# Reading a minibinder's interface with an AraC family regulator

The target is an AraC family transcriptional regulator from Actinomycetes, possibly a single domain of it: MRALSAGRQPSIESVVRDVGLSHRRLVQLFTTQVGMPPKRFARLHRFRRAHDAISSALTPPHWSTFAVEHGYADQSHMIREFQEFSGMTPAHQLQHSAYVAKDDHIALEP

The starting design is a 74-residue minibinder: HKKGDSPETKAAKAARRAKLKKKVKRKFAEFIFEVMGGTDSPETRMYIARLENMSPADDALLAAAADDDDADDD

In silico complex, binder last:
Amino acid sequence: MRALSAGRQPSIESVVRDVGLSHRRLVQLFTTQVGMPPKRFARLHRFRRAHDAISSALTPPHWSTFAVEHGYADQSHMIREFQEFSGMTPAHQLQHSAYVAKDDHIALEP
Amino acid sequence: HKKGDSPETKAAKAARRAKLKKKVKRKFAEFIFEVMGGTDSPETRMYIARLENMSPADDALLAAAADDDDADDD
Repeated sequence: MRALSAGRQPSIESVVRDVGLSHRRLVQLFTTQVGMPPKRFARLHRFRRAHDAISSALTPPHWSTFAVEHGYADQSHMIREFQEFSGMTPAHQLQHSAYVAKDDHIALEP
Repeated sequence: HKKGDSPETKAAKAARRAKLKKKVKRKFAEFIFEVMGGTDSPETRMYIARLENMSPADDALLAAAADDDDADDD
């Protein structure tokens, strides 16, 4: 509970509490239906949403505010998740996306 | 003892499992919707549609979960 004071990080625990089934059974059922465990699903799609928002950004976001708006506990937490999923920090991704969009594969000379 | 399920007992179990199934599907859909950013995207609708296509095997998992009262003490 303490990790989500300002962000939106849904967890399967609220489902467990509401339906009164074992955590293990709910995770199994969710995994069968969705194709991955609930925690991995939440981490993946949080990352994908943040990644897509960076790709659409025209100017650098305020990273601490951006992290909280996207459901991360803080900037450091977001940076770790980005490095796990993409191998880049959010700032590196922003710069990489700008290169890709501008480059349009015009780099003719090595 | 619960030998020889009466029609009333079988009906009550079926009703409880049906109610639980609906509740689980709704709660999973809410979780998915929040995870996907609270927007009605095609991908979000794809995941939610899968919940409506629960197979008999998934019903058995749900039924087993309904009978399994598990206490967790972190």

The site is mostly helical. Target residues V15, L26, L29, F30, V34, P38 and F41 form a hydrophobic surface, bordered by polar D18, R25, Q33, H45, R48 and R49. Binder helix 1 runs across this surface, helix 2 lies by target V34 and H45, and helix 3 meets target L21, R25, L29 and Q33.

All structures and binding outcomes here are predictions from modelling the interface, and none is measured. Each variant is built on the best design so far and compared with it. Substitutions are always in the binder.

## Helix 3 and the hydrophobic surface

What does A65→D do in helix 3? Predicted binding stays about the same, and the starting design is kept. Alanine rests against target L21 and R25. Aspartate keeps the L21 contact and hydrogen bonds to the backbone of target S22, but gives up R25, which also loses its salt bridge to binder D68. The gain and losses may cancel.

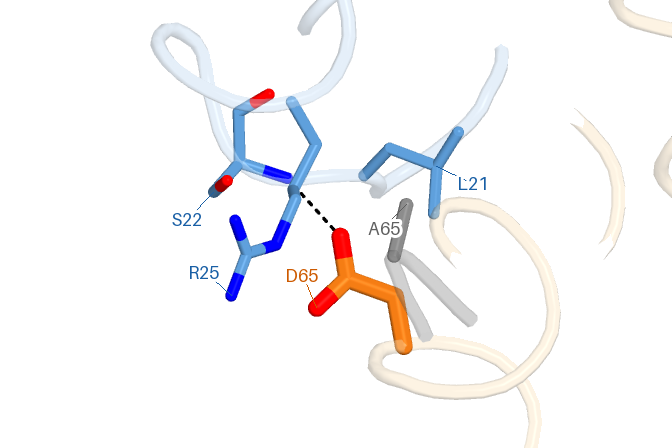
A65→D beside target L21, S22 and R25, with the old side chain gray, the new one orange and target residues blue. Each close-up shows one of several predicted models, with close polar atoms joined by dashes; only those that persist from model to model count as bonds in the text.

How does L20→S/K23→R/I32→E in helix 1 fare? It is predicted to bind far worse and is dropped. Beforehand, binder L20 touches target L21, K23 meets target D18 and V19, and I32 sits against target F30 and F41. The variant cannot be placed reliably, so its contacts are unknown. A charge facing aromatic rings is a plausible cost, though the other substitutions may contribute.

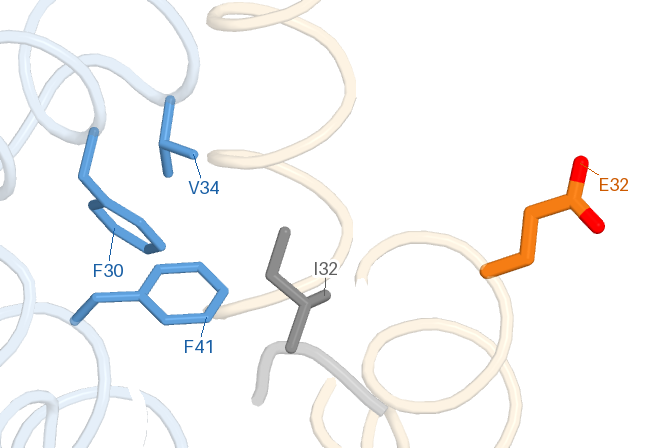
I32→E near target F30, V34 and F41, with the variant laid onto the earlier design's pose.

## The edge at target H45 and R48

What follows from M36→Q/E43→V/A66→V? The modelled interaction gets weaker, so the starting design stays. Binder M36 lies against target F41 and H45; glutamine hydrogen bonds to target H45 and R48 but leaves F41. Valine at 43 removes the salt bridge to R48, and valine at 66 makes no lasting contact. Binder Y47 also loses hold of H45. The new hydrogen bonds apparently do not repay these losses.

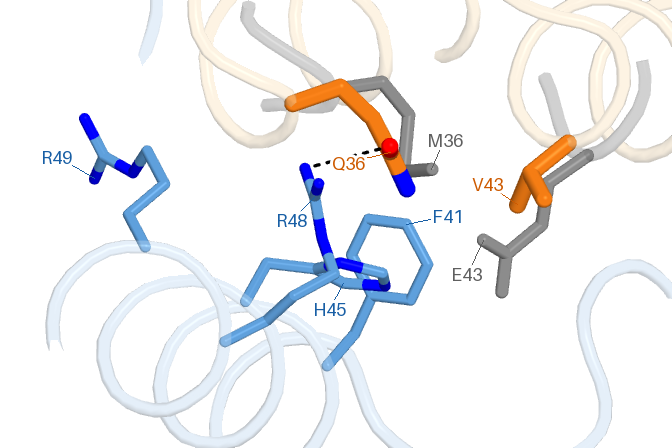
M36→Q/E43→V with target F41, H45, R48 and R49.

## The aromatic residues of helix 1

What happens with F31→H? Predicted binding is essentially unchanged, and phenylalanine stays. Both rings contact target P10, S11 and F30, while histidine exchanges target P38 for I12 and V15. A smaller, more polar ring seems able to cover this patch comparably.

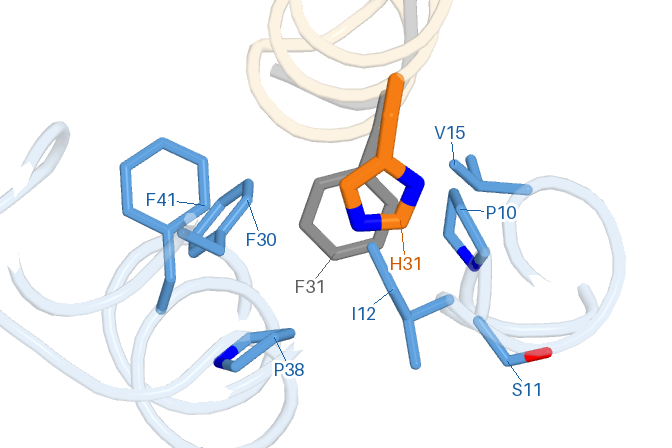
F31→H among target P10, S11, I12, V15, F30 and P38.

How does F28→L/F31→I/L51→F compare? It is predicted to bind worse and is set aside. Binder F28 nestles among target V15, L26, L29 and F30, whereas leucine only grazes the surface. Isoleucine at 31 loses target F30 and P38. Phenylalanine at 51 extends from target Q33 to F30 and V34, but this probably cannot replace the packing lost from helix 1.

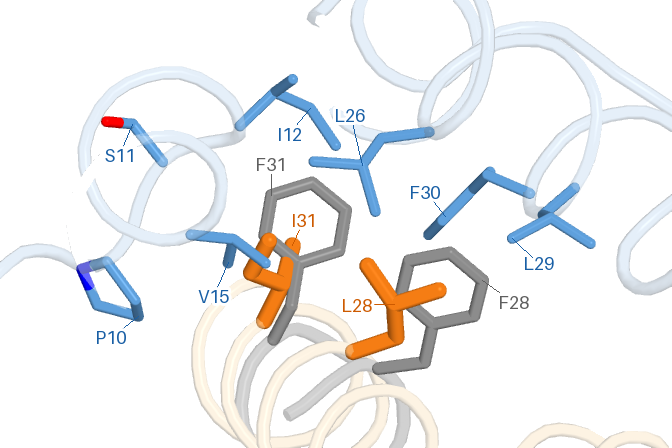
F28→L/F31→I facing target P10, I12, V15, L26, L29 and F30.

## Around target L29 and Q33

What is the effect of D58→T in helix 3? It is predicted to strengthen binding, and this variant becomes the best design so far. Aspartate touches target L29 and hydrogen bonds to target Q33. Threonine leaves L29, keeps the hydrogen bond and also rests against Q33. Binder R50 and S55 gain backbone hydrogen bonds to Q33, while binder L51 loses its packing there. A neutral, branched side chain may help the binder settle around this glutamine.

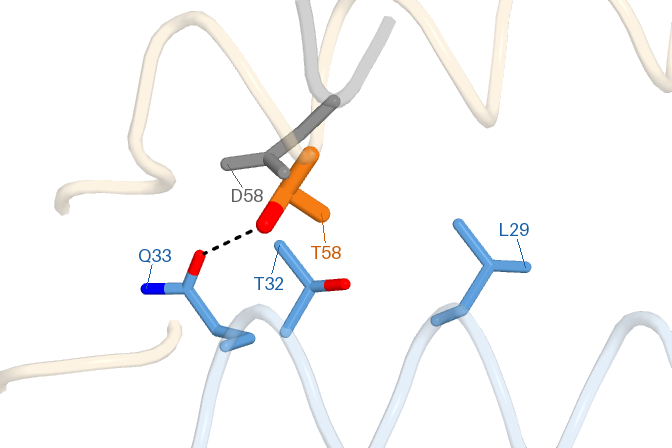
D58→T next to target L29, T32 and Q33.

With T58 in place, what does F28→W/T58→F/A65→E do? The modelled interaction gets weaker, and none of these is kept. Tryptophan trades target L29 for I12 and P38 and hydrogen bonds to the backbone of target L26. Glutamate forms a salt bridge with target R25. However, phenylalanine at 58 contacts L29 instead of target Q33, and the Q33 hydrogen bonds from binder positions 55 and 58 disappear. That loss may outweigh the gains, though no substitution is isolated.

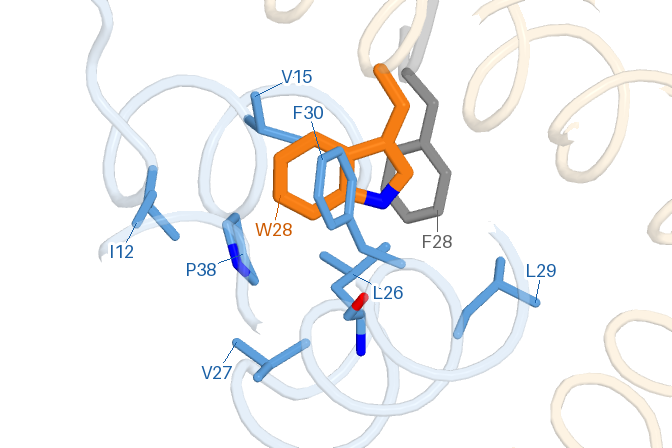
F28→W amid target I12, V15, L26, L29, F30 and P38.

## The patch from target P10 to A42

What comes of V35→S/M54→F/L62→I? The variant is predicted to bind better, and all three substitutions join T58 in the best design so far. Serine keeps valine's contacts with target F41 and A42 and its backbone hydrogen bond to target R49, but loses target P10 and H45. Binder position 54 still meets target Q33, and position 62 still meets target L29. These contacts do not explain the gain, so the credit belongs to the set.

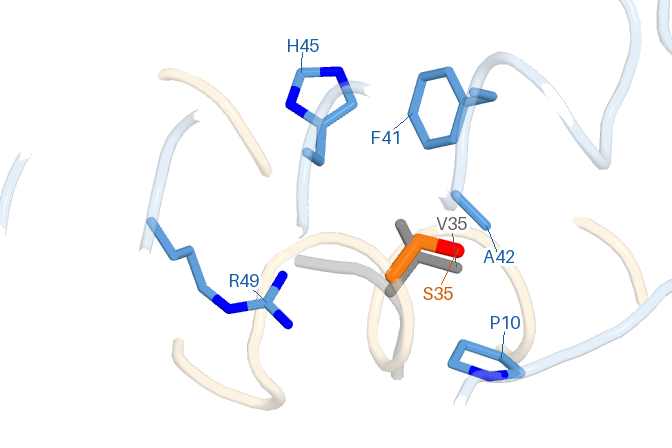
V35→S with target P10, F41, A42, H45 and R49.

How does F31→Y/A64→E/D69→Q fare? It is predicted to bind about as well and is not adopted. Tyrosine retains phenylalanine's contacts, adds target I12 and A42, and hydrogen bonds to the backbone of target P38. Binder Q69 reaches target G20 and L21, while position 64 still only brushes target R25. Extra contacts need not improve a prediction.

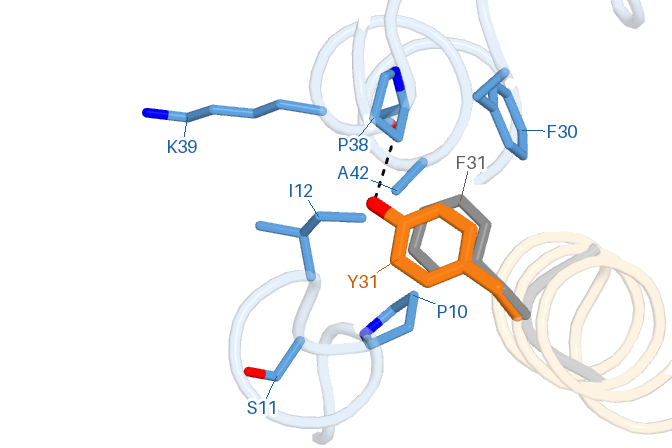
F31→Y among target P10, I12, F30, P38 and A42.

What about F31→Y alone? The modelled interaction holds level, so F31 remains. Tyrosine again adds target I12 and A42 and the hydrogen bond to the P38 backbone. Its hydroxyl may gain about as much from that bond as it loses by leaving water.

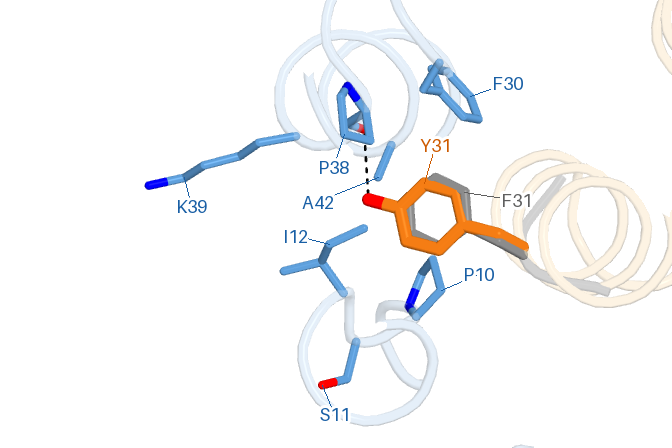
F31→Y beside target S11, I12, F30, P38, K39 and A42.

## The binder's acidic tail

And D69→Q alone? Predicted binding hardly moves, and aspartate is retained. Aspartate has no persistent partner on the target, and glutamine only skims target G20 and L21. This position is probably too peripheral to matter much.

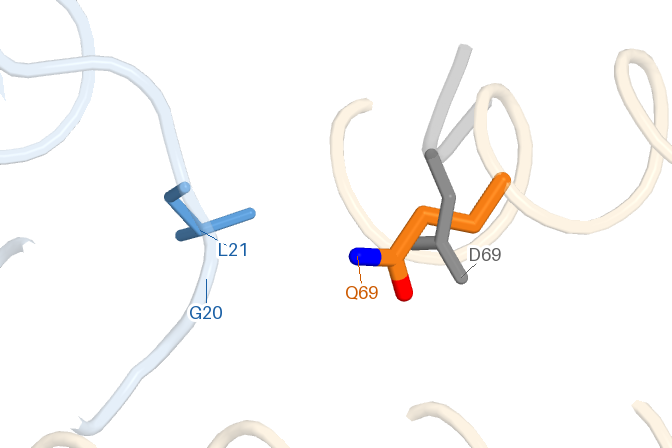
D69→Q near target G20 and L21.

## Around target F30, Q33 and V34

What does I32→R/L51→E/A65→I do? It is predicted to weaken binding greatly and is discarded. Arginine at 32 keeps target F41 but exchanges F30 for V34, glutamate at 51 finds no stable partner, and isoleucine at 65 adds target L29. The binder shifts, losing the salt bridge from E43 to target R48, Y47's contact with target V34 and R50's backbone hydrogen bond to target Q33. Charges beside the hydrophobic surface are a likely cause, consistent with the variant containing I32→E.

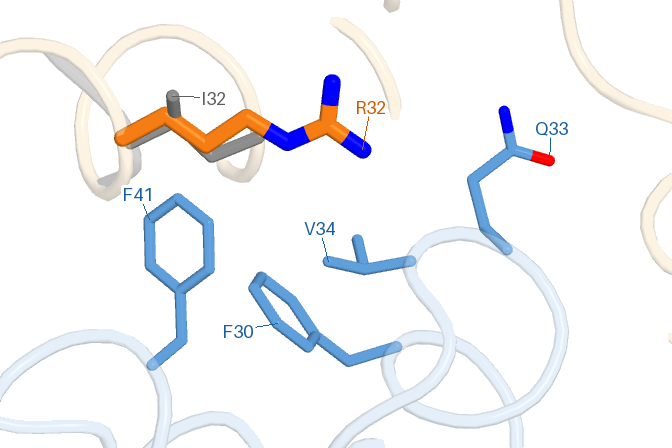
I32→R facing target F30, Q33, V34 and F41.

What results from F31→S/R50→S/D68→E? The modelled interaction gets much weaker, and the variant is dropped. Binder F31 spans target P10, S11, V15, F30 and P38, whereas serine scarcely reaches P10 and F30. Serine at 50 keeps the backbone hydrogen bond to target Q33 but loses arginine's bond to the backbone of target V34. Binder E68 gains a salt bridge with target R25. Removing the ring plausibly costs most, though that is not tested alone.

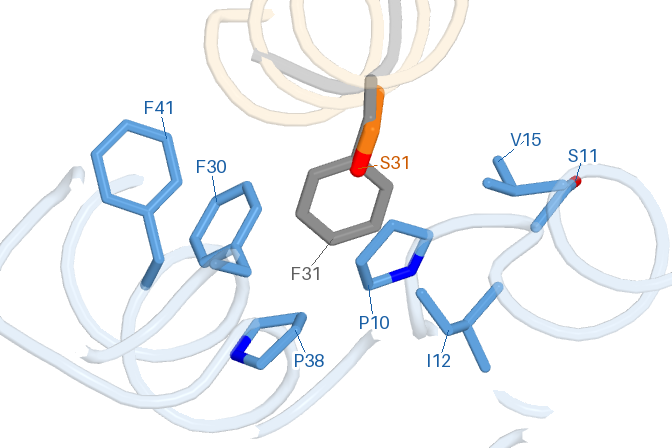
F31→S with target P10, S11, V15, F30 and P38.

How does S55→Q, in the loop before helix 3, compare? Binding is predicted to be much the same, and serine stays. Both residues hydrogen bond to target Q33 through their backbone, which may be why the side chain matters little. Binder L61 loses contact with target T32 without evident cost.

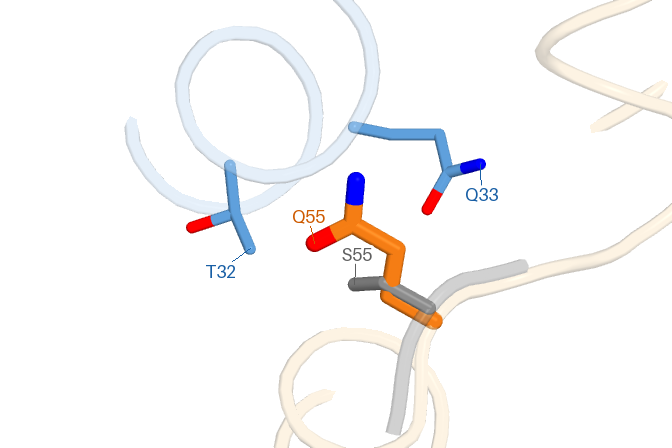
S55→Q beside target T32 and Q33.

## Along helix 1

What happens with K27→Y/M36→Q/T58→F? The variant is predicted to bind far worse and is not kept. Tyrosine stays against target V15 and V19 but loses lysine's salt bridge to target D18. Glutamine at 36 again leaves target F41, and phenylalanine at 58 touches target Q33 without threonine's hydrogen bond. Both of those substitutions appear in earlier variants with weaker predicted binding, so the loss cannot be assigned to position 27 alone.

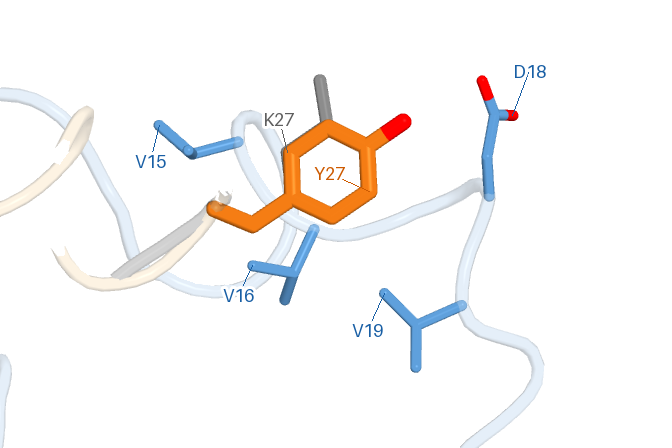
K27→Y against target V15, V16, D18 and V19.

What is the effect of F31→K/E34→K/M36→I? It is predicted to weaken binding sharply and is set aside. In the best design so far, F31 covers the patch around target F30, E34 touches target P10, and M36 meets target F41 and H45. No dependable binding arrangement emerges for the variant. Replacing a well-packed ring with a charged chain may be responsible, but there are no new contacts to check this against.

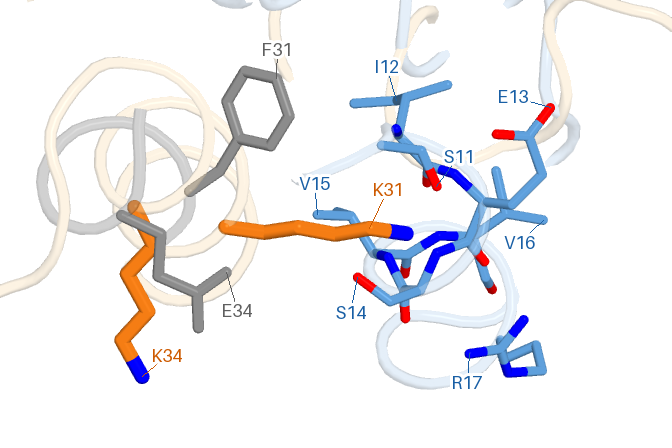
F31→K/E34→K near target S11 through R17, with the variant laid onto the earlier design's pose.

How does L20→Y/S35→T/A57→N fare? The modelled interaction gets weaker, so none is carried forward. Tyrosine at 20 trades target L21 for V19, hydrogen bonding to its backbone. Threonine at 35 reproduces serine's contacts, and asparagine at 57 loses a faint touch on target T32. Binder A65 loses target L21 and R25, and binder L61 loses T32, suggesting that helix 3 sits less snugly.

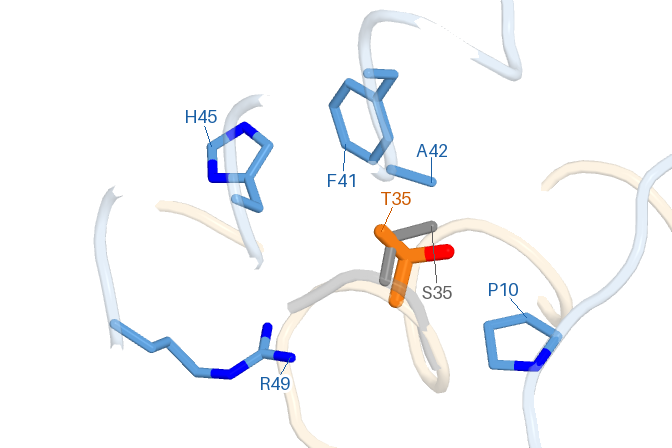
S35→T with target P10, F41, A42, H45 and R49.

## The rim at target T32

What does A57→E do? Predicted binding is about level, and alanine stays. Glutamate lies against target T32, which alanine hardly reaches. A contact this near the rim probably adds little.

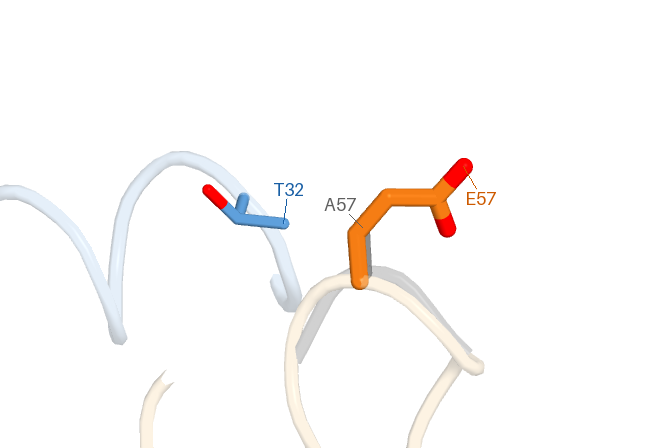
A57→E next to target T32.

## The whole interface

The best design overall carries V35→S/M54→F/D58→T/L62→I. It is predicted to bind far better than the starting design, and its interface is modelled with confidence.

Its sequence is: HKKGDSPETKAAKAARRAKLKKKVKRKFAEFIFESMGGTDSPETRMYIARLENFSPATDALIAAAADDDDADDD

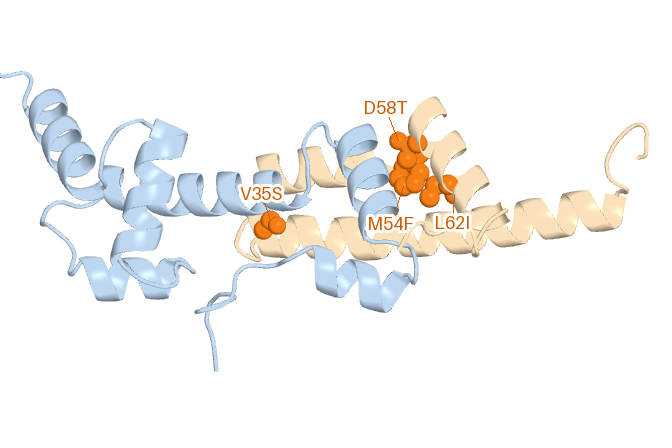
The final complex, with the target pale blue, the binder pale orange and side chains that differ from the start as orange spheres.

The predictions favor a hydrophobic center on helix 1: binder F28 and F31 around target V15 and F30, I32 against target F30 and F41, and M36, with Y47 from helix 2, against target F41 and H45. Position 31 appears to want a ring, with histidine and tyrosine doing about as well as phenylalanine.

Around that center, the favored design keeps salt bridges from binder K27 to target D18 and from binder E43 to target R48. It surrounds target Q33 with backbone hydrogen bonds and a small, neutral, polar T58, the only substitution predicted to help by itself. Small S35, aromatic F54 and branched I62 are favored as a set, and binder positions 55, 57, 65 and 69 each tolerate the polar substitution tried alone there.

The predictions argue against charges at binder positions 31 and 32, removing the rings at 28 and 31, glutamine at 36, phenylalanine at 58 and giving up either salt bridge, although each warning rests on combined substitutions. They also suggest that new contacts at the rim seldom make up for disturbing the hydrophobic center or the hydrogen bonds to target Q33.